Engineer: A methionine on one helix of our target, a Campylobacterota peptidylprolyl isomerase, sits against a cluster of nonpolar side chains from an 83-residue minibinder.

The target sequence is: MIKTLTTLGLAFMLTTGYLAAEAKSPAAIAGTVNDMEITVAEADKALNILTKGQKTWATLPEDAKKQLIEMMAPKKLAAVAAEKGLTAKEKEAAIAGFWMQKKMSSVGVSDDEAQTAYDKMVEAAKAAKSKQQIPPFEAAKNSIMMQLKQEKVVKELMKNAKIKLK

The starting binder is: SEIEEAFRSFEEIEKKYFKTAKDIAKKIEEVDKDDSLSPEEKLIFRRLHFFMLMTAMMEFNQNLDEFLFELSALQLLEAISRS

Modelled complex:
């Protein structure tokens, strides 16, 4: 399973906020996947990362050019397949999820805020005489910070929301 | 080869992740079945474990991206060397 799923393009799809360059000006075309273009600018950005700046599209041998296009193809193909295959509700969920993650990455939570939230959890567990084991702060810190970031984003979204029951 | 070593290293990361996820899912079940917890306390512990699961999933996704990036780089470097 894992060996057959290691298509080289998935890395560009899941974490590529920093790898997905928007074209700021028209650029020459390096290749195509079906009718979808891969620009030389896109290729050069990928090569800068993959070869640590040692190669550009222009300096690649032909075999390596083909390999690079094939490595970048799965993301282009997946985007088309997703547009055709996802329901409207699935697309809505994906858009909201991506936006929430992006927004949370820009929200600040201090170590002191995380410690305070952790201490409240420990206090609540002690007050309840809970058998539940709370991990040490250092083990829970990132999870608590993520929870606090999510709470801050939701609080801001809800601030001006108008809600009516029917 | 370096490719085979990358696969073996990732297989260990995958095993660790699935064990961690299974353990967290079990803790959530234990919270839900714990009659000594008030509904409010169940929500608190359930949220803690949920965010711990989310953190583990994000760490696994990061490891997966790094693995796929390493494979991409190795395959490209091999193609360059064939020229």
């Amino acid at each position: 399973m894992i060996k057959t799923l290691t298509t080289l393009g998935l890395a560009f799809m899941l974490t590529t906020g920093y790898l997905a360059a928007e074209a700021k000006s028209p650029a020459a075309i390096a290749g195509t996947v079906n009718d979808m273009e891969i620009t030389v600018a896109e290729a050069d950005k990928a090569l800068n990362i993959l070869t640590k700046g040692q190669k550009t599209w222009a300096t690649l041998p032909e075999d390596a050019k083909k390999q690079l296009i094939e490595m970048m193809a799965p993301k282009k193909l997946a985007a088309v397949a997703a547009e055709k295959g996802l329901t409207a509700k699935e697309k809505e969920a994906a858009i909201a999820g991506f936006w929430m993650q992006k927004k949370m990455s820009s929200v600040g939570v201090s170590d002191d805020e995380a410690q305070t939230a952790y201490d409240k959890m420990v206090e609540a567990a002690k007050a309840a005489k809970s058998k539940q084991q709370i991990p040490p702060f250092e083990a829970a810190k990132n999870s608590i910070m993520m929870q606090l970031k999510q709470e801050k984003v939701v609080k801001e979204l809800m601030k001006n929301a108008k809600i009516k029951l029917k | 080869s370096e490719i085979e070593e990358a696969f073996r290293s990732f297989e260990e990361i995958e095993k660790k992740y699935f064990k961690t996820a299974k353990d967290i899912a079990k803790k959530i079940e234990e919270v839900d079945k714990d009659d000594s917890l008030s509904p409010e306390e169940k929500l608190i512990f359930r949220r803690l474990h949920f965010f711990m699961l989310m953190t583990a999933m994000m760490e696994f996704n990061q490891n997966l991206d790094e693995f796929l990036f390493e494979l991409s780089a190795l395959q490209l470097l091999e193609a360059i060397s064939r020229s």

Analyst: That is target M146, which meets binder F51, M54 and M58 on the second helix. All structures here are computer models, and effects on binding are predicted from them rather than measured. Each variant is compared with the parent sequence, the best binder up to that point.

Engineer: What comes of mutating the binder's F to S at position 7 and L to M at position 76?

Analyst: The pair is predicted to be deleterious. Binder F7 rests on target I2, and L76 on target L50 and M71, but the variant cannot be placed reliably. Disturbed nonpolar packing may be responsible, though neither mutation is isolated.

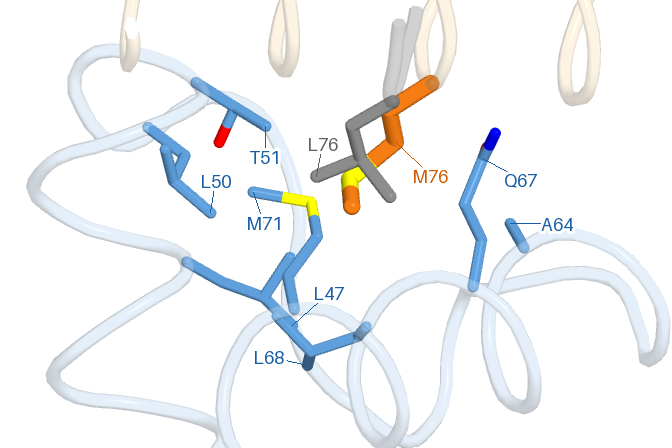
L to M at position 76 near target L50 and M71, with the old side chain gray, the new one orange and target residues blue. Throughout, dashed lines are the polar contacts of just the one model drawn; the description keeps to bonds found in a majority of the models.

Engineer: And L to Y at position 48?

Analyst: The calculation disfavors it. Binder L48 lies against target M121, whereas tyrosine leaves no dependable binding arrangement. The larger ring may be hard to accommodate in this parent sequence.

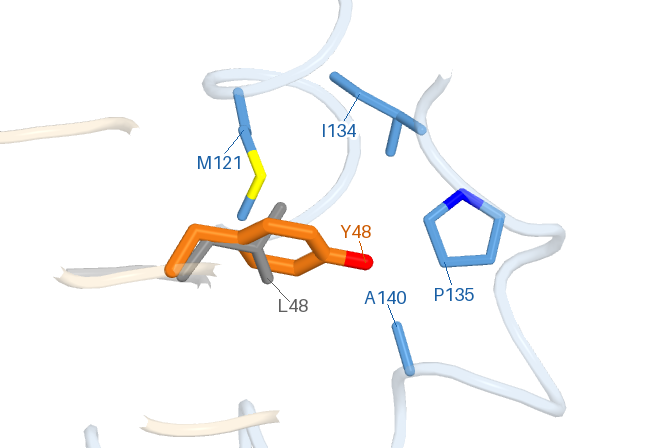
L to Y at position 48, beside target M121 and P135.

Engineer: What about I to L at position 24?

Analyst: It is predicted to be neutral and is not kept. Neither side chain makes lasting target contact from the first helix. Elsewhere, binder L37 and M52 gain contacts, while A79 loses target Q67.

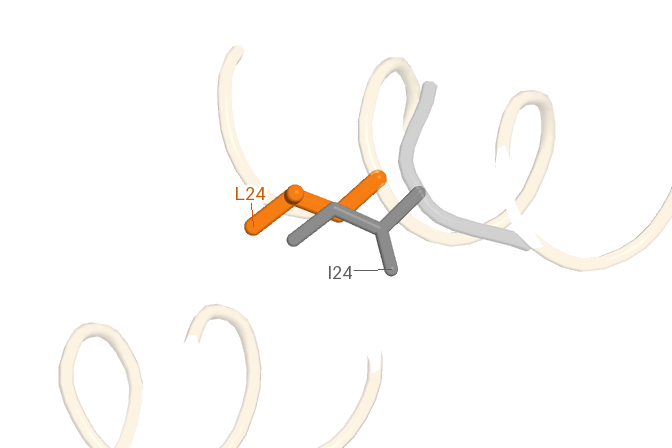
I to L at position 24, with no target residue close enough to draw.

Engineer: E to V at position 14, with S to A at position 72?

Analyst: This is computed to be neutral, so the parent sequence stays. Position 14 engages nothing on the target either way, and position 72 only grazes it. Binder F7 loses target I2, and L76 loses target M71, without evident cost.

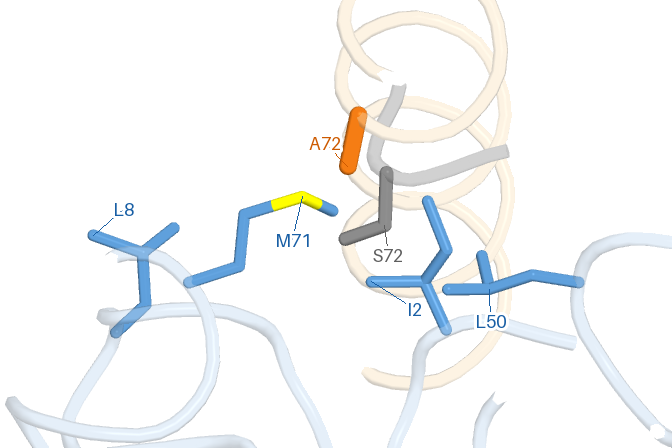
S to A at position 72, near target L50 and M71.

Engineer: T to Y at position 55, with F to I at position 69?

Analyst: The calculation favors this variant, and both mutations carry forward. Binder T55 hydrogen-bonds to target S143; tyrosine instead bonds to target N142 and lies against it and M146. A hydroxyl-bearing ring plausibly suits that mixed polar and nonpolar surface. Binder I69 keeps target I49 but gives up L50. The credit cannot be divided.

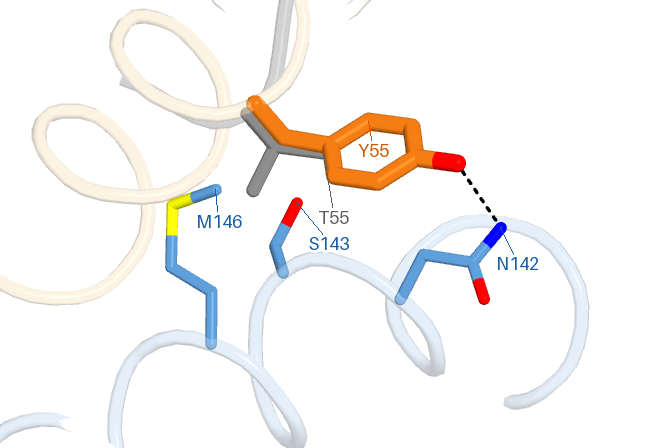
T to Y at position 55, with target N142, S143 and M146.

Engineer: E to W at position 41, with R to Y at position 47?

Analyst: Together they are computed to be unfavorable. Position 41 trades target A128 for M121 and A124. Binder R47 touches target Q147 and forms a salt bridge with E151, and tyrosine preserves neither. Losing the charge pair may outweigh the new packing.

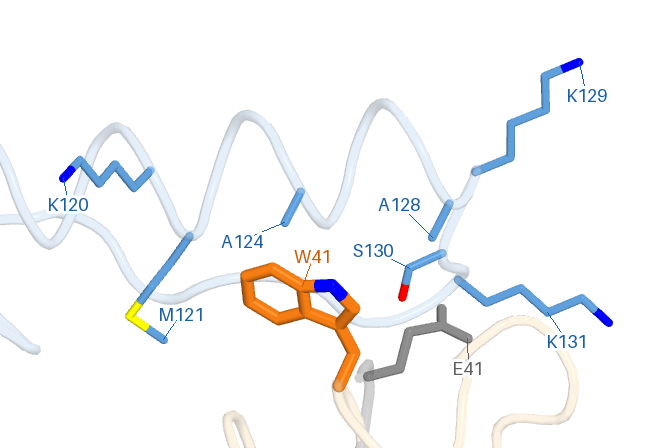
E to W at position 41, near target M121, A124 and A128.

Engineer: L to Q at position 71, with A to V at position 73?

Analyst: The combination is predicted to be deleterious. Position 71 has no steady partner either way, and position 73 keeps target L50. Binder I69 loses target I49, perhaps because the bulkier valine disturbs nearby packing.

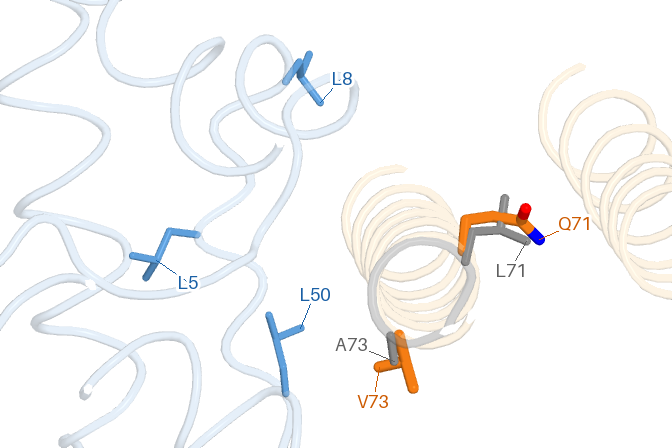
A to V at position 73 and L to Q at position 71, with target L5, L8 and L50.

Engineer: How does L to Y at position 48 fare in the current parent sequence?

Analyst: Here it is predicted to be neutral, and leucine stays. Tyrosine keeps target P135, exchanges M121 for A140 and S143, and makes a backbone hydrogen bond to S143. The binder shifts, suggesting that room for the ring depends on the surrounding sequence.

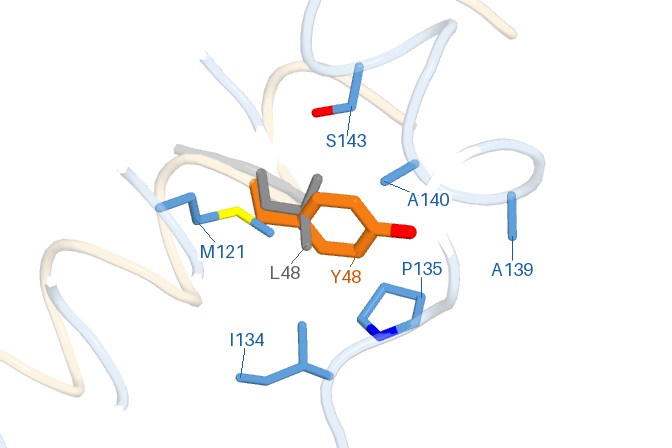
L to Y at position 48, among target M121, P135, A140 and S143.

Engineer: L to I at position 68?

Analyst: It is computed to be neutral and is not adopted. Leucine has no persistent target contact here, and isoleucine merely brushes target F12 and T15.

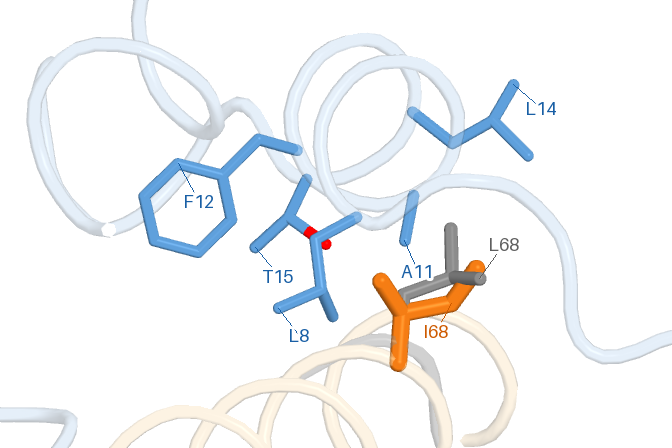
L to I at position 68, near target F12 and T15.

Engineer: L to T at position 48, with A to I at position 79?

Analyst: That variant is disfavored by the calculation. Threonine keeps target M121 but loses P135, and binder F45 loses target I134. Isoleucine adds target D63 to the A64 and Q67 contacts. The shorter, more polar residue at 48 may underfill its site.

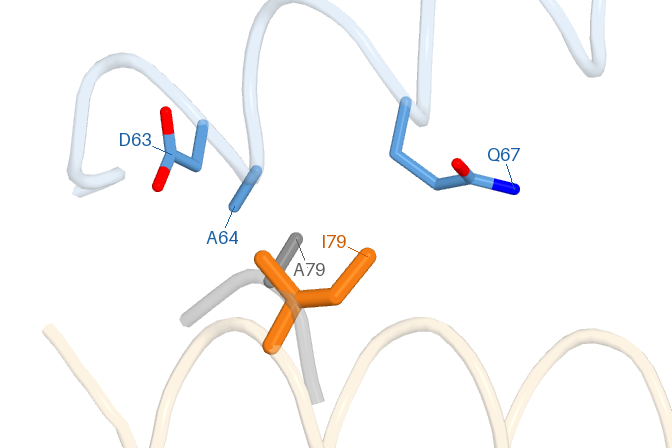
A to I at position 79, against target D63, A64 and Q67.

Engineer: D to S at position 65, with L to E at position 76?

Analyst: This is predicted to be strongly deleterious, and no trustworthy complex emerges. In the parent sequence, D65 hydrogen-bonds to target T15 and the T16 backbone, while L76 nestles against target L50, A64 and Q67. Burying a charge there is probably costly, though serine may contribute.

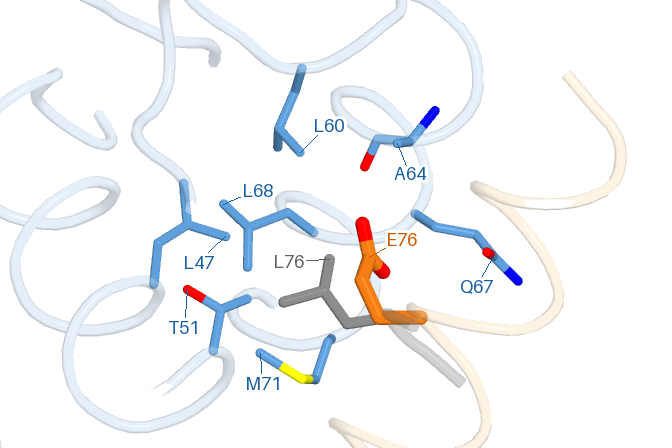
L to E at position 76, near target A64, Q67 and M71.

Engineer: L to V at position 48, with L to Y at position 68?

Analyst: The result is computed to be unfavorable. The binder shifts, and position 68 still lacks a stable partner. Valine, like threonine, keeps target M121 but loses P135, again suggesting that reach matters at 48.

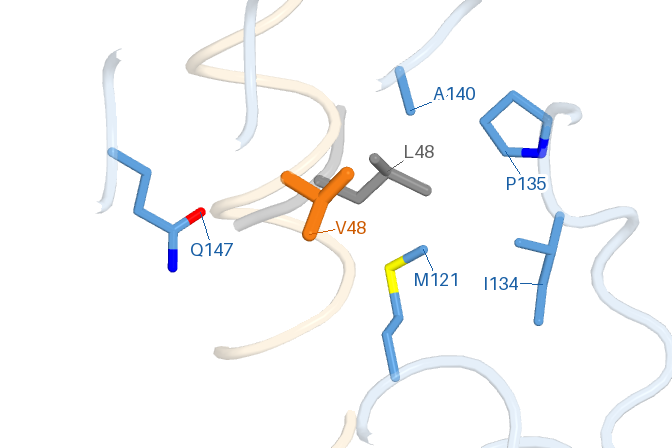
L to V at position 48, beside target M121 and P135.

Engineer: L to D at position 64, with D to T at position 65?

Analyst: The calculation disfavors the pair. Position 64 holds no target contact in either form. Threonine still touches target T15 but lacks aspartate's hydrogen bonds, which may matter in this parent sequence.

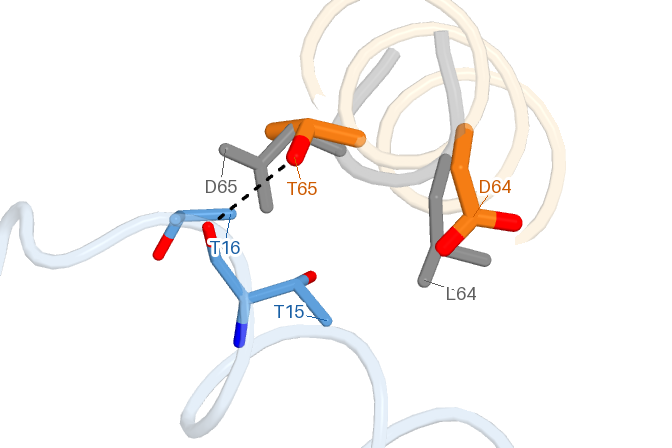
L to D at position 64 and D to T at position 65, with target T15 and T16.

Engineer: M to G at position 52, with M to L at position 54?

Analyst: This variant is predicted to be beneficial and becomes the parent sequence. Glycine gives up packing against target P135 and S143 for a backbone hydrogen bond to S143. Leucine settles onto target M146, which methionine only skims. Binder L48 also gains a backbone bond to target S143, while binder Y55 loses its bond to target N142. Removing the side chain at 52 may let the helix approach more closely, but neither mutation is tested alone.

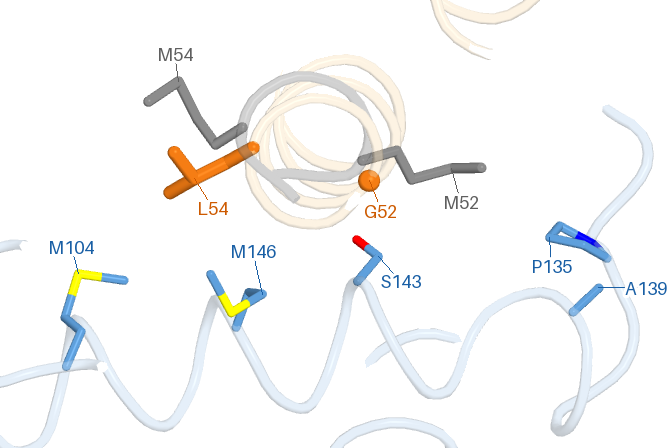
M to G at position 52 and M to L at position 54, near target P135, S143 and M146.

Engineer: And I to L at position 24 in this background?

Analyst: It is now favored by the calculation and carried forward. Neither residue steadily touches the target, so the contacts do not explain the gain.

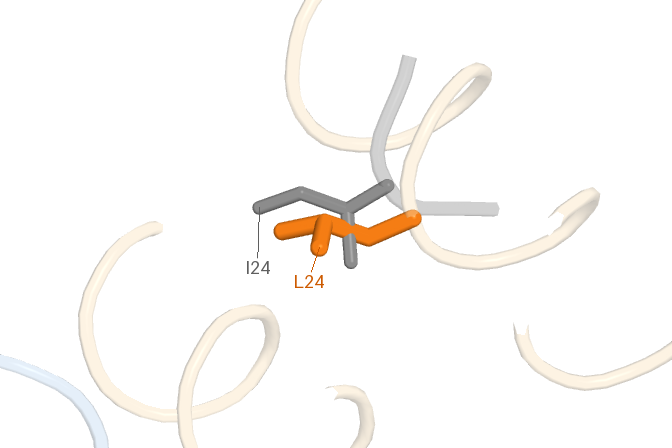
I to L at position 24, with no target residue within drawing range.

Engineer: F to L at position 45?

Analyst: It is computed to be strongly unfavorable. Leucine still meets target Q132 and I134, but binder I44, L68 and I69 lose target A124, G9 and M13, respectively. The broad aromatic ring may brace this target loop and help seat the whole helix.

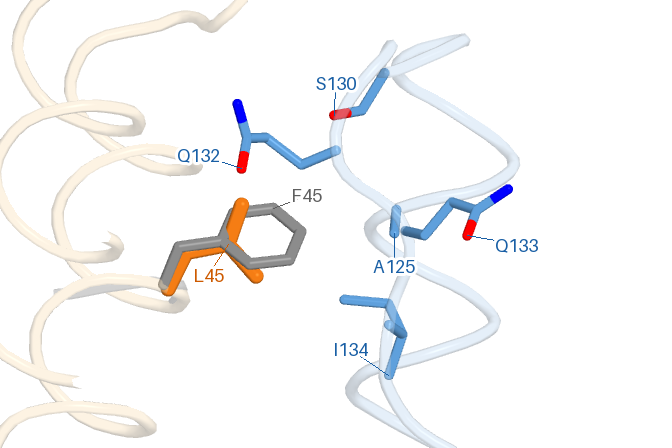
F to L at position 45, beside target Q132 and I134.

Engineer: D to V at position 65, with L to I at position 68?

Analyst: The pair is predicted to be neutral and is not kept. Binder D65 by now only grazes target M13, so valine forfeits little. Isoleucine loses leucine's packing with target G9, F12 and M13, and binder I69 and L76 also shed contacts. Why those losses cost so little is unclear.

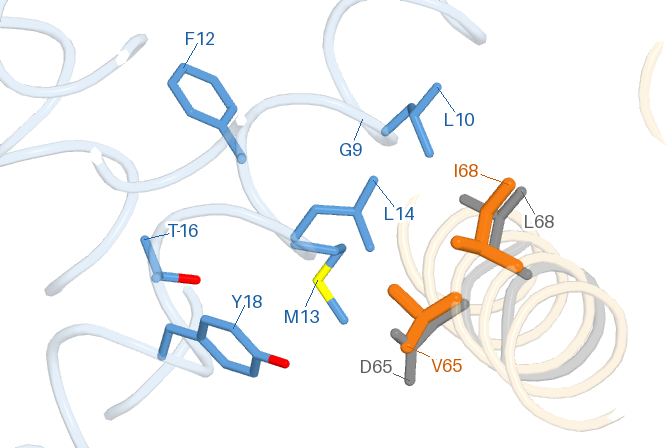
D to V at position 65 and L to I at position 68, near target G9, F12 and M13.

Engineer: Which design comes out best overall?

Analyst: The one carrying L24, G52, L54, Y55 and I69. The calculation strongly favors it over the start, and its interface is confidently predicted.

Its sequence is: SEIEEAFRSFEEIEKKYFKTAKDLAKKIEEVDKDDSLSPEEKLIFRRLHFFGLLYAMMEFNQNLDEFLIELSALQLLEAISRS

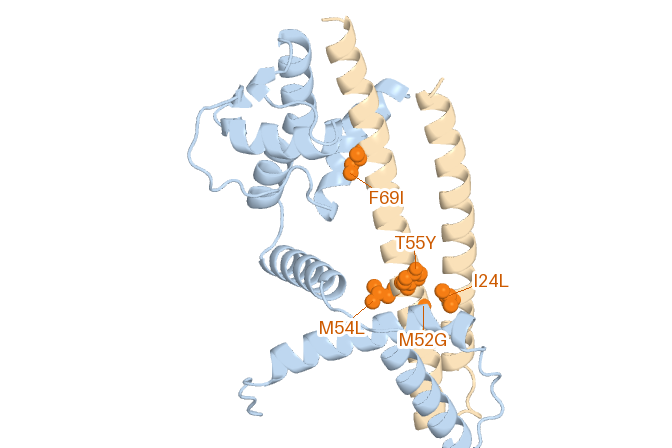
The whole final complex, with the target pale blue, the binder pale orange and side chains that differ from the start as orange spheres.

Engineer: What does this target want from a binder?

Analyst: The predictions favor a long, largely nonpolar helical face. The clearest preference is an aromatic ring at 45, against target Q132 and I134. Leucine at 48 spans target M121 and P135, and arginine at 47 pairs with target E151. Around target M146, the favored binder presents F51, L54, Y55 and M58, with glycine at 52 beside target S143. Farther along, nonpolar I69, A73 and L76 cover the patch around target I49 and L50. Leucine at 24 helps away from the interface, though only in the later background.

The predictions argue against replacing the ring at 45 with leucine. Less certainly, because those mutations come in pairs, they also disfavor shortening 48, removing the positive charge at 47 and placing a negative charge at 76.